# Mutating a nanobody against an extradiol dioxygenase subunit

Target, an extradiol ring-cleavage dioxygenase class III subunit B domain-containing protein from Pseudomonadota: MGKIVGAFAMSHQLGSPAGVEEQSERVFQGMREIGRRIRALDPDVLVIITSDHLSNFSLTTPAPFAVGTAAAFHPLGDMGLPRDPVPGAPGFAEGLLAFAQERGVAIDRADPIQPDHGVMIPLGIVDPERRFPAVPLYVNTVFYPEPRPADCRRLGELVRDYVTQSPDGARVVLLAGGGLSHWVGTPQEGAVNAPWDRAFLADMLAGDLDALAARDNATILDVAGNGGLEVNAWIVLAAAVPGARGECLFYEAMPTWATGMAGVEMRLG

Starting nanobody (VHH): QVQLVESGGGLVQPGRSLRLSCAASGYDDGFIWLAWYRQAPGKQRELVASITIGVGTEYADSVKGRFTISRDNGKNTVYLQMNSLKPEDTAVYYCNVEATSYWGQGTQVTVSS

Modelled complex:
């Protein structure tokens, strides 16, 4: 039987430390610590729960979720990121699709794809040597109608059930990326809603799945920004490890980075 | 603890080039943010160039188009290629990683006729 051996979430925005050096150092240290912990766990599969930034999504699926099934991914190279191939886990990914189909959960196959920075920034931080087969698990945060927080809870529960029933005994790490509050391409770009971020984190750290899933996308858009929808990836993560409580490694409200920057580990019991 | 060792400085004439290197040690993990700063006599240390994983490179206006920051991921080494050097580029150059408060000794660059 398989096992989720680690569960982590972090923002994937980065900016200049100029004028915010002490906050930046804490963010970099926290991100590197997440990377160290993941590498020490030495997983068989790294599942990256993330969003696509109009790079592959318009070419792949109308479904609320998609999973990358290729044996190797060839990154897009956006933002000057490395293009070196990323090993995939096609058996794991195809198994997840079949498992979801049997249970009426809509996940599309994402193949072909060229992963953008939503995959490659977290990967560069946590697995720069490409030691671990990666599985991108996409949450639609861009196209109406986006999956609701309750739909993301159900996906997380499905991922947990799939992993624990896996006959291969795979050791899996889940890494959610994005968030917290931020606005993209609007007049509010640069704003951060720190009180909202801290309230979301409190629910994450408590493992309060009912509170997390009760959130509403229209409210998130209004008070945390269109980029704030990326917290739905965090909800998938939390739901995959029910009963876990979180450790906050960092939180920094960073308007110069246009994001409420956070990183957590969900401590497995 | 992070240790930073800068090298490649020297005395050169205006219009010439130098390539600076920085070896960073103290941990094996990949760095997220790498930068070059410089400090001229009597002035504050200023950011010259940086690389942020996922974002790319940034340059001070005074060096844009002339300087190029790069890195070698396999060796935790960061470089600064400095072309078309001017007397106002004269400074001690320091590297930095991840906005840490640790600094190396730096490497002197002097651009003089």
């Amino acid at each position: 039987m398989g096992k989720i051996v680690g569960a982590f979430a972090m923002s994937h925005q980065l900016g200049s430390p100029a004028g915010v050096e002490e906050q930046s150092e804490r963010v970099f240290q926290g991100m590197r610590e997440i990377g160290r912990r993941i590498r020490a766990l030495d997983p068989d599969v790294l599942v990256i729960i993330t969003s696509d930034h109009l790079s592959n999504f318009s070419l792949t699926t109308p479904a609320p979720f998609a999973v990358g099934t290729a044996a190797a991914f060839h990154p897009l190279g956006d933002m000057g990121l490395p293009r070196d191939p990323v090993p995939g886990a096609p058996g794991f990914a195809e198994g997840l699709l079949a498992f979801a189909q049997e249970r009426g959960v809509a996940i599309d196959r994402a193949d072909p794809i060229q992963p953008d920075h939503g995959v490659m920034i977290p990967l560069g931080i946590v697995d720069p040597e490409r030691r671990f087969p990666a599985v991108p698990l996409y949450v639609n945060t861009v196209f109406y109608p986006e999956p609701r927080p309750a739909d993301c809870r159900r996906l997380g529960e499905l991922v947990r059930d799939y992993v624990t029933q896996s006959p291969d005994g795979a050791r899996v790490v889940l890494l959610a990326g994005g968030g917290l509050s931020h606005w993209v391409g609007t007049p509010q770009e640069g704003a951060v809603n720190a009180p909202w971020d801290r309230a979301f984190l409190a629910d994450m750290l408590a493992g309060d799945l009912d509170a997390l899933a009760a959130r509403d996308n229209a409210t998130i858009l209004d008070v945390a920004g269109n980029g704030g929808l990326e917290v739905n990836a965090w909800i998938v993560l939390a739901a995959a490890v029910p009963g876990a409580r979180g450790e906050c490694l960092f939180y920094e409200a960073m308007p110069t980075w246009a994001t409420g920057m956070a990183g957590v580990e969900m401590r497995l019991g | 603890q992070v240790q930073l060792v800068e090298s490649g400085g020297g005395l050169v004439q205006p219009g010439r080039s130098l390539r600076l290197s920085c070896a960073a040690s103290g941990y094996d993990d990949g760095f997220i943010w790498l930068a070059w700063y410089r400090q001229a006599p009597g002035k504050q240390r200023e950011l010259v160039a940086s690389i942020t994983i996922g974002v790319g490179t940034e340059y001070a206006d005074s060096v844009k188009g002339r300087f190029t920051i790069s890195r070698d991921n396999g060796k935790n080494t960061v470089y600064l290629q400095m072309n078309s050097l001017k007397p106002e580029d004269t400074a001690v150059y320091y590297c930095n990683v991840e906005a840490t408060s640790y600094w190396g000794q730096g490497t002197q660059v002097t651009v003089s006729s």

The target site combined a hydrophobic patch (helical Phe28, Met31 and Ile125, with loop residues Leu14 and Pro17) and charged helical residues, including Glu25, Arg32 and Arg39. The nanobody met it with all three CDRs. Numbering is sequential along each chain, not by an antibody scheme.

All structures and binding outcomes here were computed, and none was measured in an assay. Each variant was made from, and compared with, the best design so far, called the incumbent.

## V55L and E98F

In the nanobody, Val55 (CDR2) lay against target Leu14, while Glu98 (CDR3) touched target Phe28 and formed a salt bridge with Arg32. With both replaced, predicted binding was much weaker. The variant had no reliable pose. Phenylalanine cannot form a salt bridge, a plausible cost, though the larger Leu55 may have contributed.

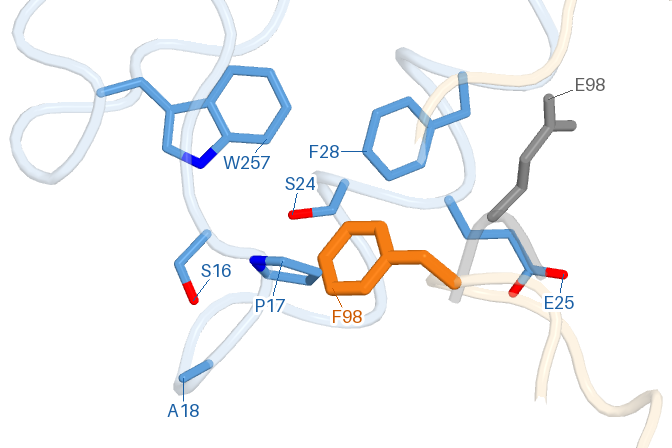
E98F laid onto the earlier pose near target Glu25 and Phe28, with the old side chain gray, the new one orange and target residues blue. The close-ups each come from a single predicted structure, whose polar contacts are dashed; the description keeps to bonds found in a majority of the models.

## V55A and E98R

These mutations shortened the side chain on target Leu14 and reversed the charge paired with Arg32. Predicted binding again became far weaker. No dependable placement emerged, but two arginines facing each other would be expected to repel, and alanine offers less surface for packing.

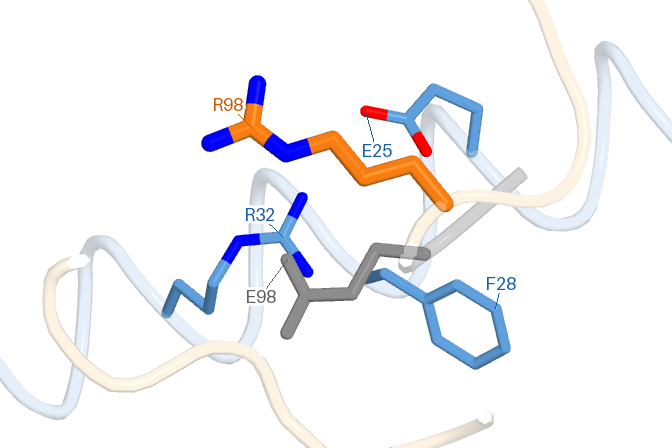
E98R beside target Glu25, Phe28 and Arg32.

## D29E and I32V

In CDR1, Asp29 touched target Arg32 and paired with Arg39, and Ile32 nestled among Leu14, Phe28, Met31 and Ile125. The variant had weaker predicted binding and an uncertain pose. Both mutations preserved chemistry while changing size by one carbon, which suggests that at least one position needed a close fit.

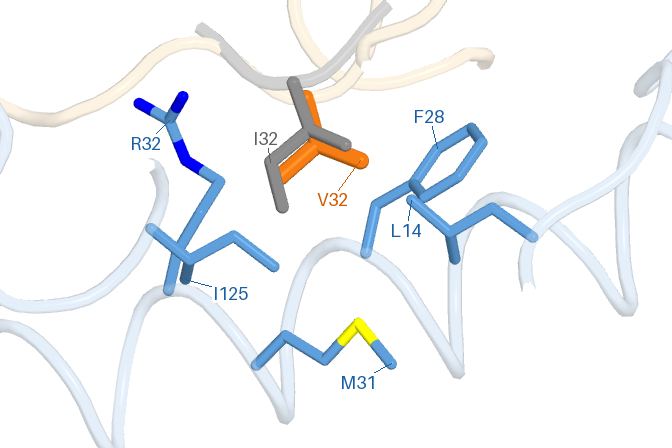
I32V among target Leu14, Phe28, Met31, Arg32 and Ile125.

## I53T and E98T

The nanobody's Ile53 (CDR2) rested on target Gly124, and Glu98 still engaged Phe28 and Arg32. Threonine at both positions made predicted binding much weaker. The complex could not be placed with confidence. Losing the charge, the hydrophobic bulk or both could have been responsible.

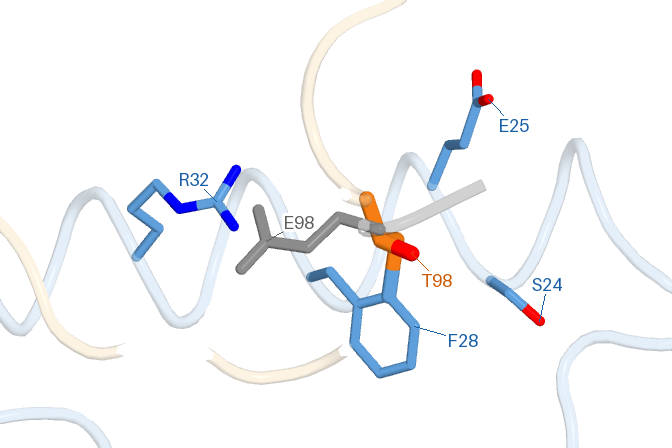
E98T near target Glu25, Phe28 and Arg32.

## G30D

Gly30, in CDR1, only grazed target Arg32 and Pro128. Predicted binding was weaker with aspartate there, and no trustworthy pose resulted. A nearby arginine does not guarantee that an acid will help: the carboxylate may instead have faced the nonpolar surface around Pro128.

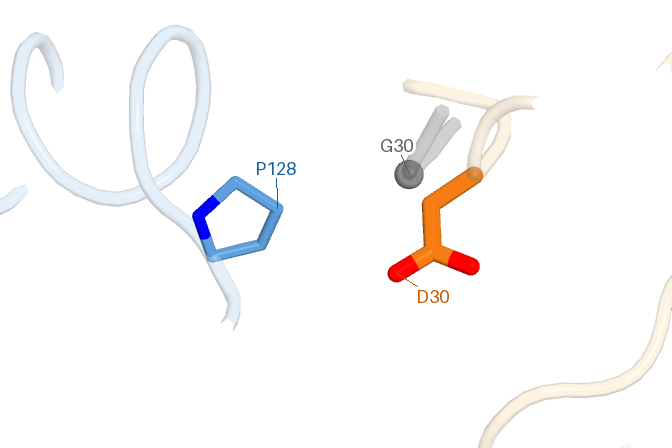
G30D next to target Pro128.

## Y27W and I53A

The nanobody's Tyr27 (CDR1) leaned on target Arg32, and Ile53 on Gly124. Enlarging the first and trimming the second gave weaker predicted binding. With the pose unresolved, a poorly fitting tryptophan and lost packing at position 53 both remained possible causes.

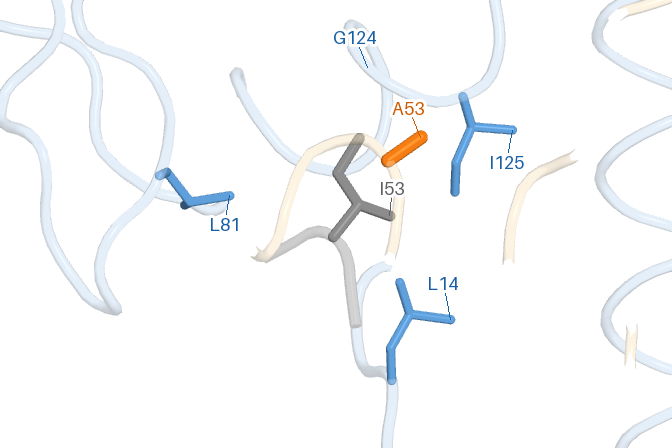
I53A near target Leu14, Leu81, Gly124 and Ile125.

## T52Q

Thr52, in CDR2, made only glancing contact with target Leu14 and Gly15. Glutamine gave stronger predicted binding, and this variant became the incumbent.

Gln52 hydrogen-bonded to the backbone of target Gly15, probably helped by its longer reach. In CDR3, the backbones of Thr100 and Ser101 gained hydrogen bonds to target Glu25, while CDR2's Val55 left Leu14. The benefit may therefore have come partly from a wider resettling of the interface.

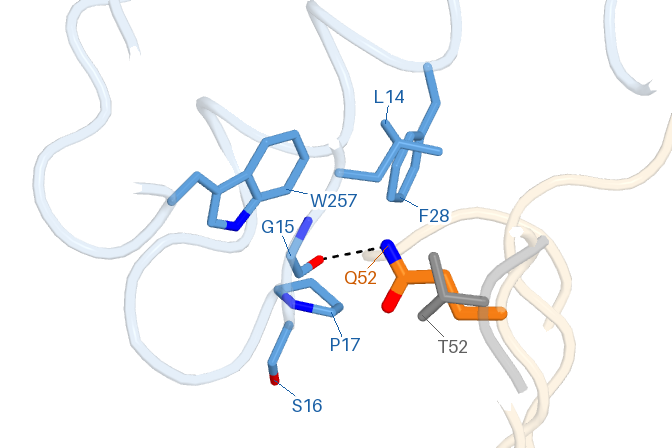
T52Q beside target Leu14, Gly15, Ser16 and Pro17.

## Y27W and I53S

In the new incumbent, Tyr27 both lay against and hydrogen-bonded to target Arg32, and Ile53 touched Leu14. Predicted binding was far weaker after the two mutations, with no credible pose. Tryptophan lacks tyrosine's hydroxyl, and serine is a poor partner for leucine, so either could have hurt.

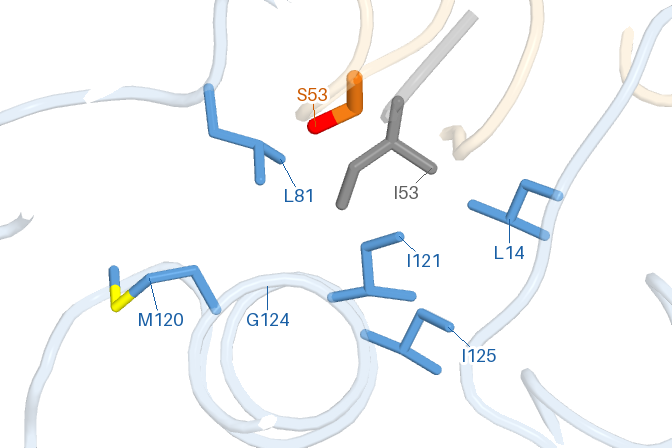
I53S near target Leu14, Ile121, Gly124 and Ile125.

## G56L and E98F

The nanobody's Gly56 (CDR2) just brushed target Met79. Glu98 kept its salt bridge to Arg32 but also sat near the like-charged target Glu25. Much weaker predicted binding followed, and the pose was indeterminate. Any relief from removing the repulsion was apparently outweighed by the lost salt bridge, the added bulk at position 56, or both.

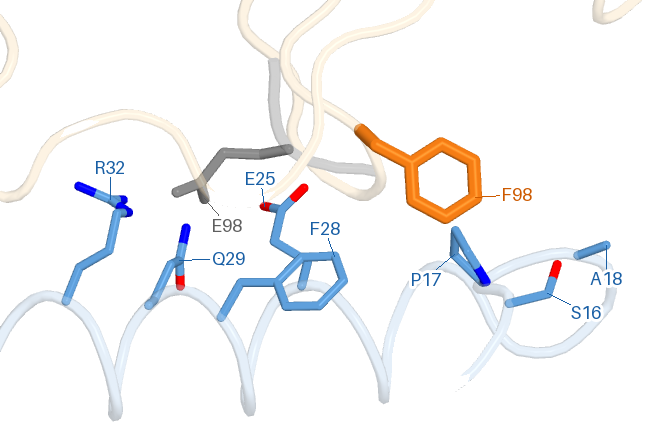
E98F laid onto the earlier pose near target Glu25, Phe28 and Arg32.

## Y27F and E58M

Tyr27 had its hydrogen bond and packing with target Arg32, whereas Glu58 (CDR2) scarcely reached Ser16. This pair left predicted binding much weaker.

Phe27 still lay on Arg32 without the hydrogen bond, and Met58 found no lasting partner. The nanobody's Ala99 and Thr100 came away from target Glu21. On the other hand, Ile32 gained contact with Leu14, and Glu98 met Phe28 and moved clear of Glu25. The missing hydroxyl may have mattered, but these mixed changes did not explain so large a loss.

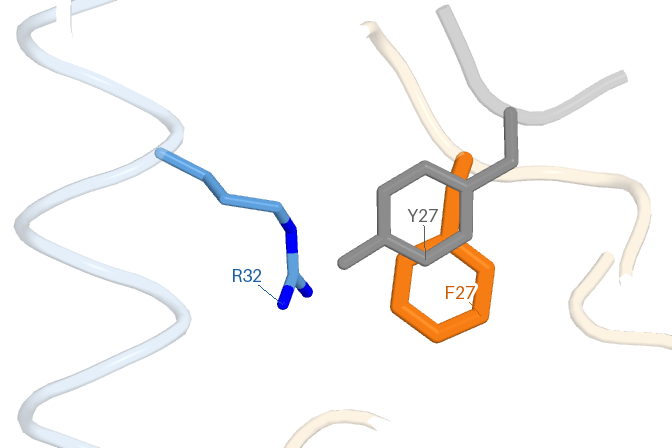
Y27F beside target Arg32.

## Y27Q and E98Q

Both nanobody residues engaged target Arg32, Tyr27 by packing and a hydrogen bond, Glu98 by a salt bridge. With two glutamines, predicted binding was far weaker and no firm pose was found. Glutamine keeps glutamate's shape without its charge, so the result again pointed toward an acid at 98, although the ring at 27 was lost too.

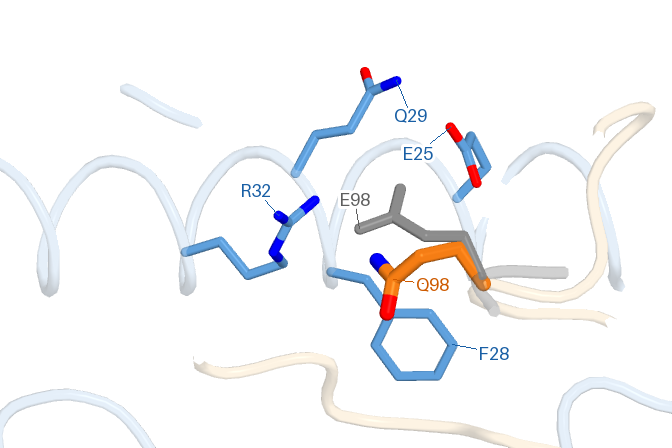
E98Q near target Glu25, Phe28, Gln29 and Arg32.

## E98D and A99L

In CDR3, Glu98 sat between attraction to target Arg32 and repulsion from Glu25, and Ala99 touched Pro17 and Glu21. Predicted binding became much stronger, and both mutations joined T52Q in the incumbent.

Asp98 kept the salt bridge, lay against Phe28 and Arg32, and was no longer close to Glu25. Leu99 extended alanine's contacts to Glu25 and Phe28. A shorter acid and a fuller hydrophobic side chain probably suited this helix, though neither was tested alone.

Elsewhere, the nanobody's Phe31 met target Arg32, Val55 returned to Leu14, and Glu58 hydrogen-bonded to Ser16. Thr100 left Glu21, and Tyr27 lost its hold on Arg32, so that contact was dispensable in this arrangement.

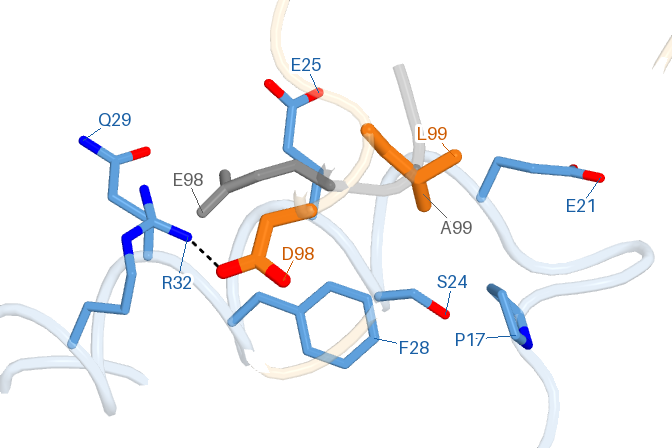
E98D and A99L near target Pro17, Glu21, Glu25, Phe28 and Arg32.

## L99Y

The nanobody's Leu99 spanned target Pro17, Glu21, Glu25 and Phe28. Tyrosine in its place meant weaker predicted binding. Tyr99 retained only Glu21, and the hydrogen bond from CDR2's Glu58 to target Ser16 disappeared. The long, rigid ring probably could not fit where branched leucine did.

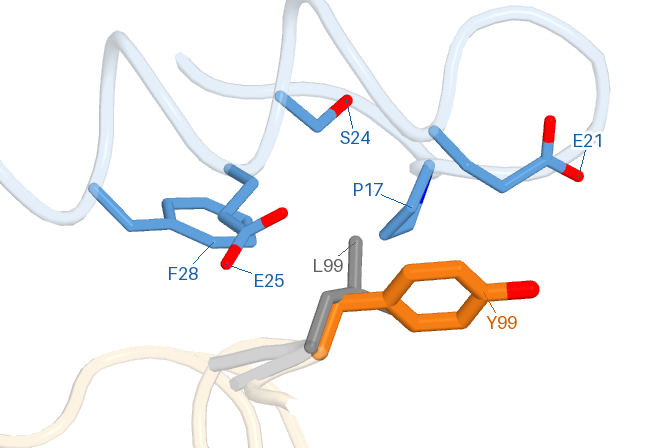
L99Y near target Pro17, Glu21, Glu25 and Phe28.

## G30I and Q52T

The nanobody's Gly30 skimmed target Arg32, Gly124, Ile125 and Pro128, and Gln52 held its hydrogen bond to the Gly15 backbone. Together, the mutations gave stronger predicted binding, and the variant became the incumbent.

Ile30 settled against Ile125 and Pro128. The restored Thr52 only brushed Gly15, and the nanobody's Ile53 lost a contact with target Ile121. The new hydrophobic packing was the likelier source of the gain, consistent with aspartate's poorer showing at position 30, but the two mutations were not separated.

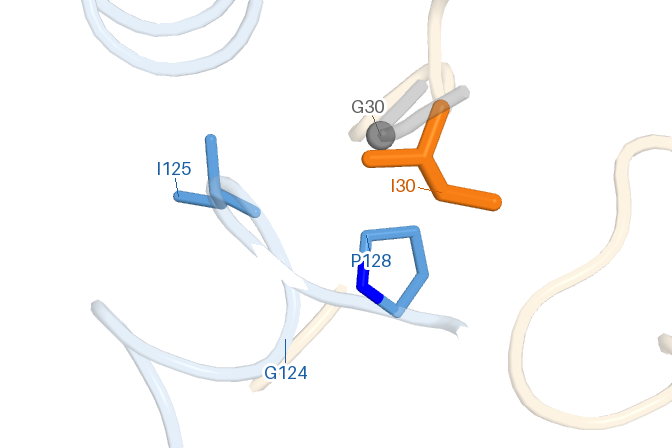
G30I beside target Gly124, Ile125 and Pro128.

## The resulting nanobody

The best design overall carried G30I, E98D and A99L, with position 52 back to threonine: QVQLVESGGGLVQPGRSLRLSCAASGYDDIFIWLAWYRQAPGKQRELVASITIGVGTEYADSVKGRFTISRDNGKNTVYLQMNSLKPEDTAVYYCNVDLTSYWGQGTQVTVSS

Its predicted binding was much stronger than the starting nanobody's, and its interface was modelled with confidence.

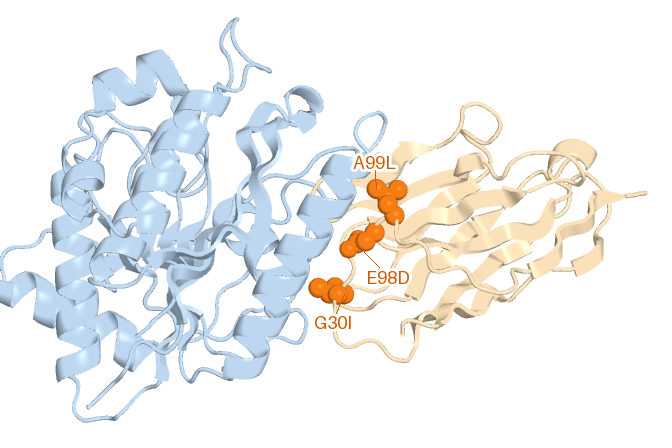
The whole final complex, with the target pale blue, the nanobody pale orange and side chains that differ from the start as orange spheres.

## What this target wants from a binder

The predictions favored well-fitted hydrophobic side chains across the target's nonpolar patch. The nanobody's Ile32 sat among target Leu14, Phe28, Met31 and Ile125, while Trp33, never mutated, covered Pro17 and Phe28. Leu99 packed between Pro17 and the Phe28 helix, Ile30 reached Ile125 and Pro128, and Ile53 and Val55 lay on Leu14.

They also favored acids facing the target's arginines. In the final model, the nanobody's Asp29 formed salt bridges with Arg32, Arg36 and Arg39, and Asp98 paired with Arg32 while staying clear of Glu25. Supporting contacts came from Phe31 on target Arg32, framework Asn73 on Pro82, and hydrogen bonds from Glu58 to Ser16 and from the Asp28 backbone to Arg39.

The clearest choices to avoid were aspartate at nanobody position 30 and tyrosine at 99, each of which weakened predicted binding on its own. Predicted binding was also weaker whenever position 98 lost its negative charge, Ile53 became small or polar, or Ile32, Val55 or Tyr27 was replaced. Those mutations always came in pairs, so their individual costs remained uncertain.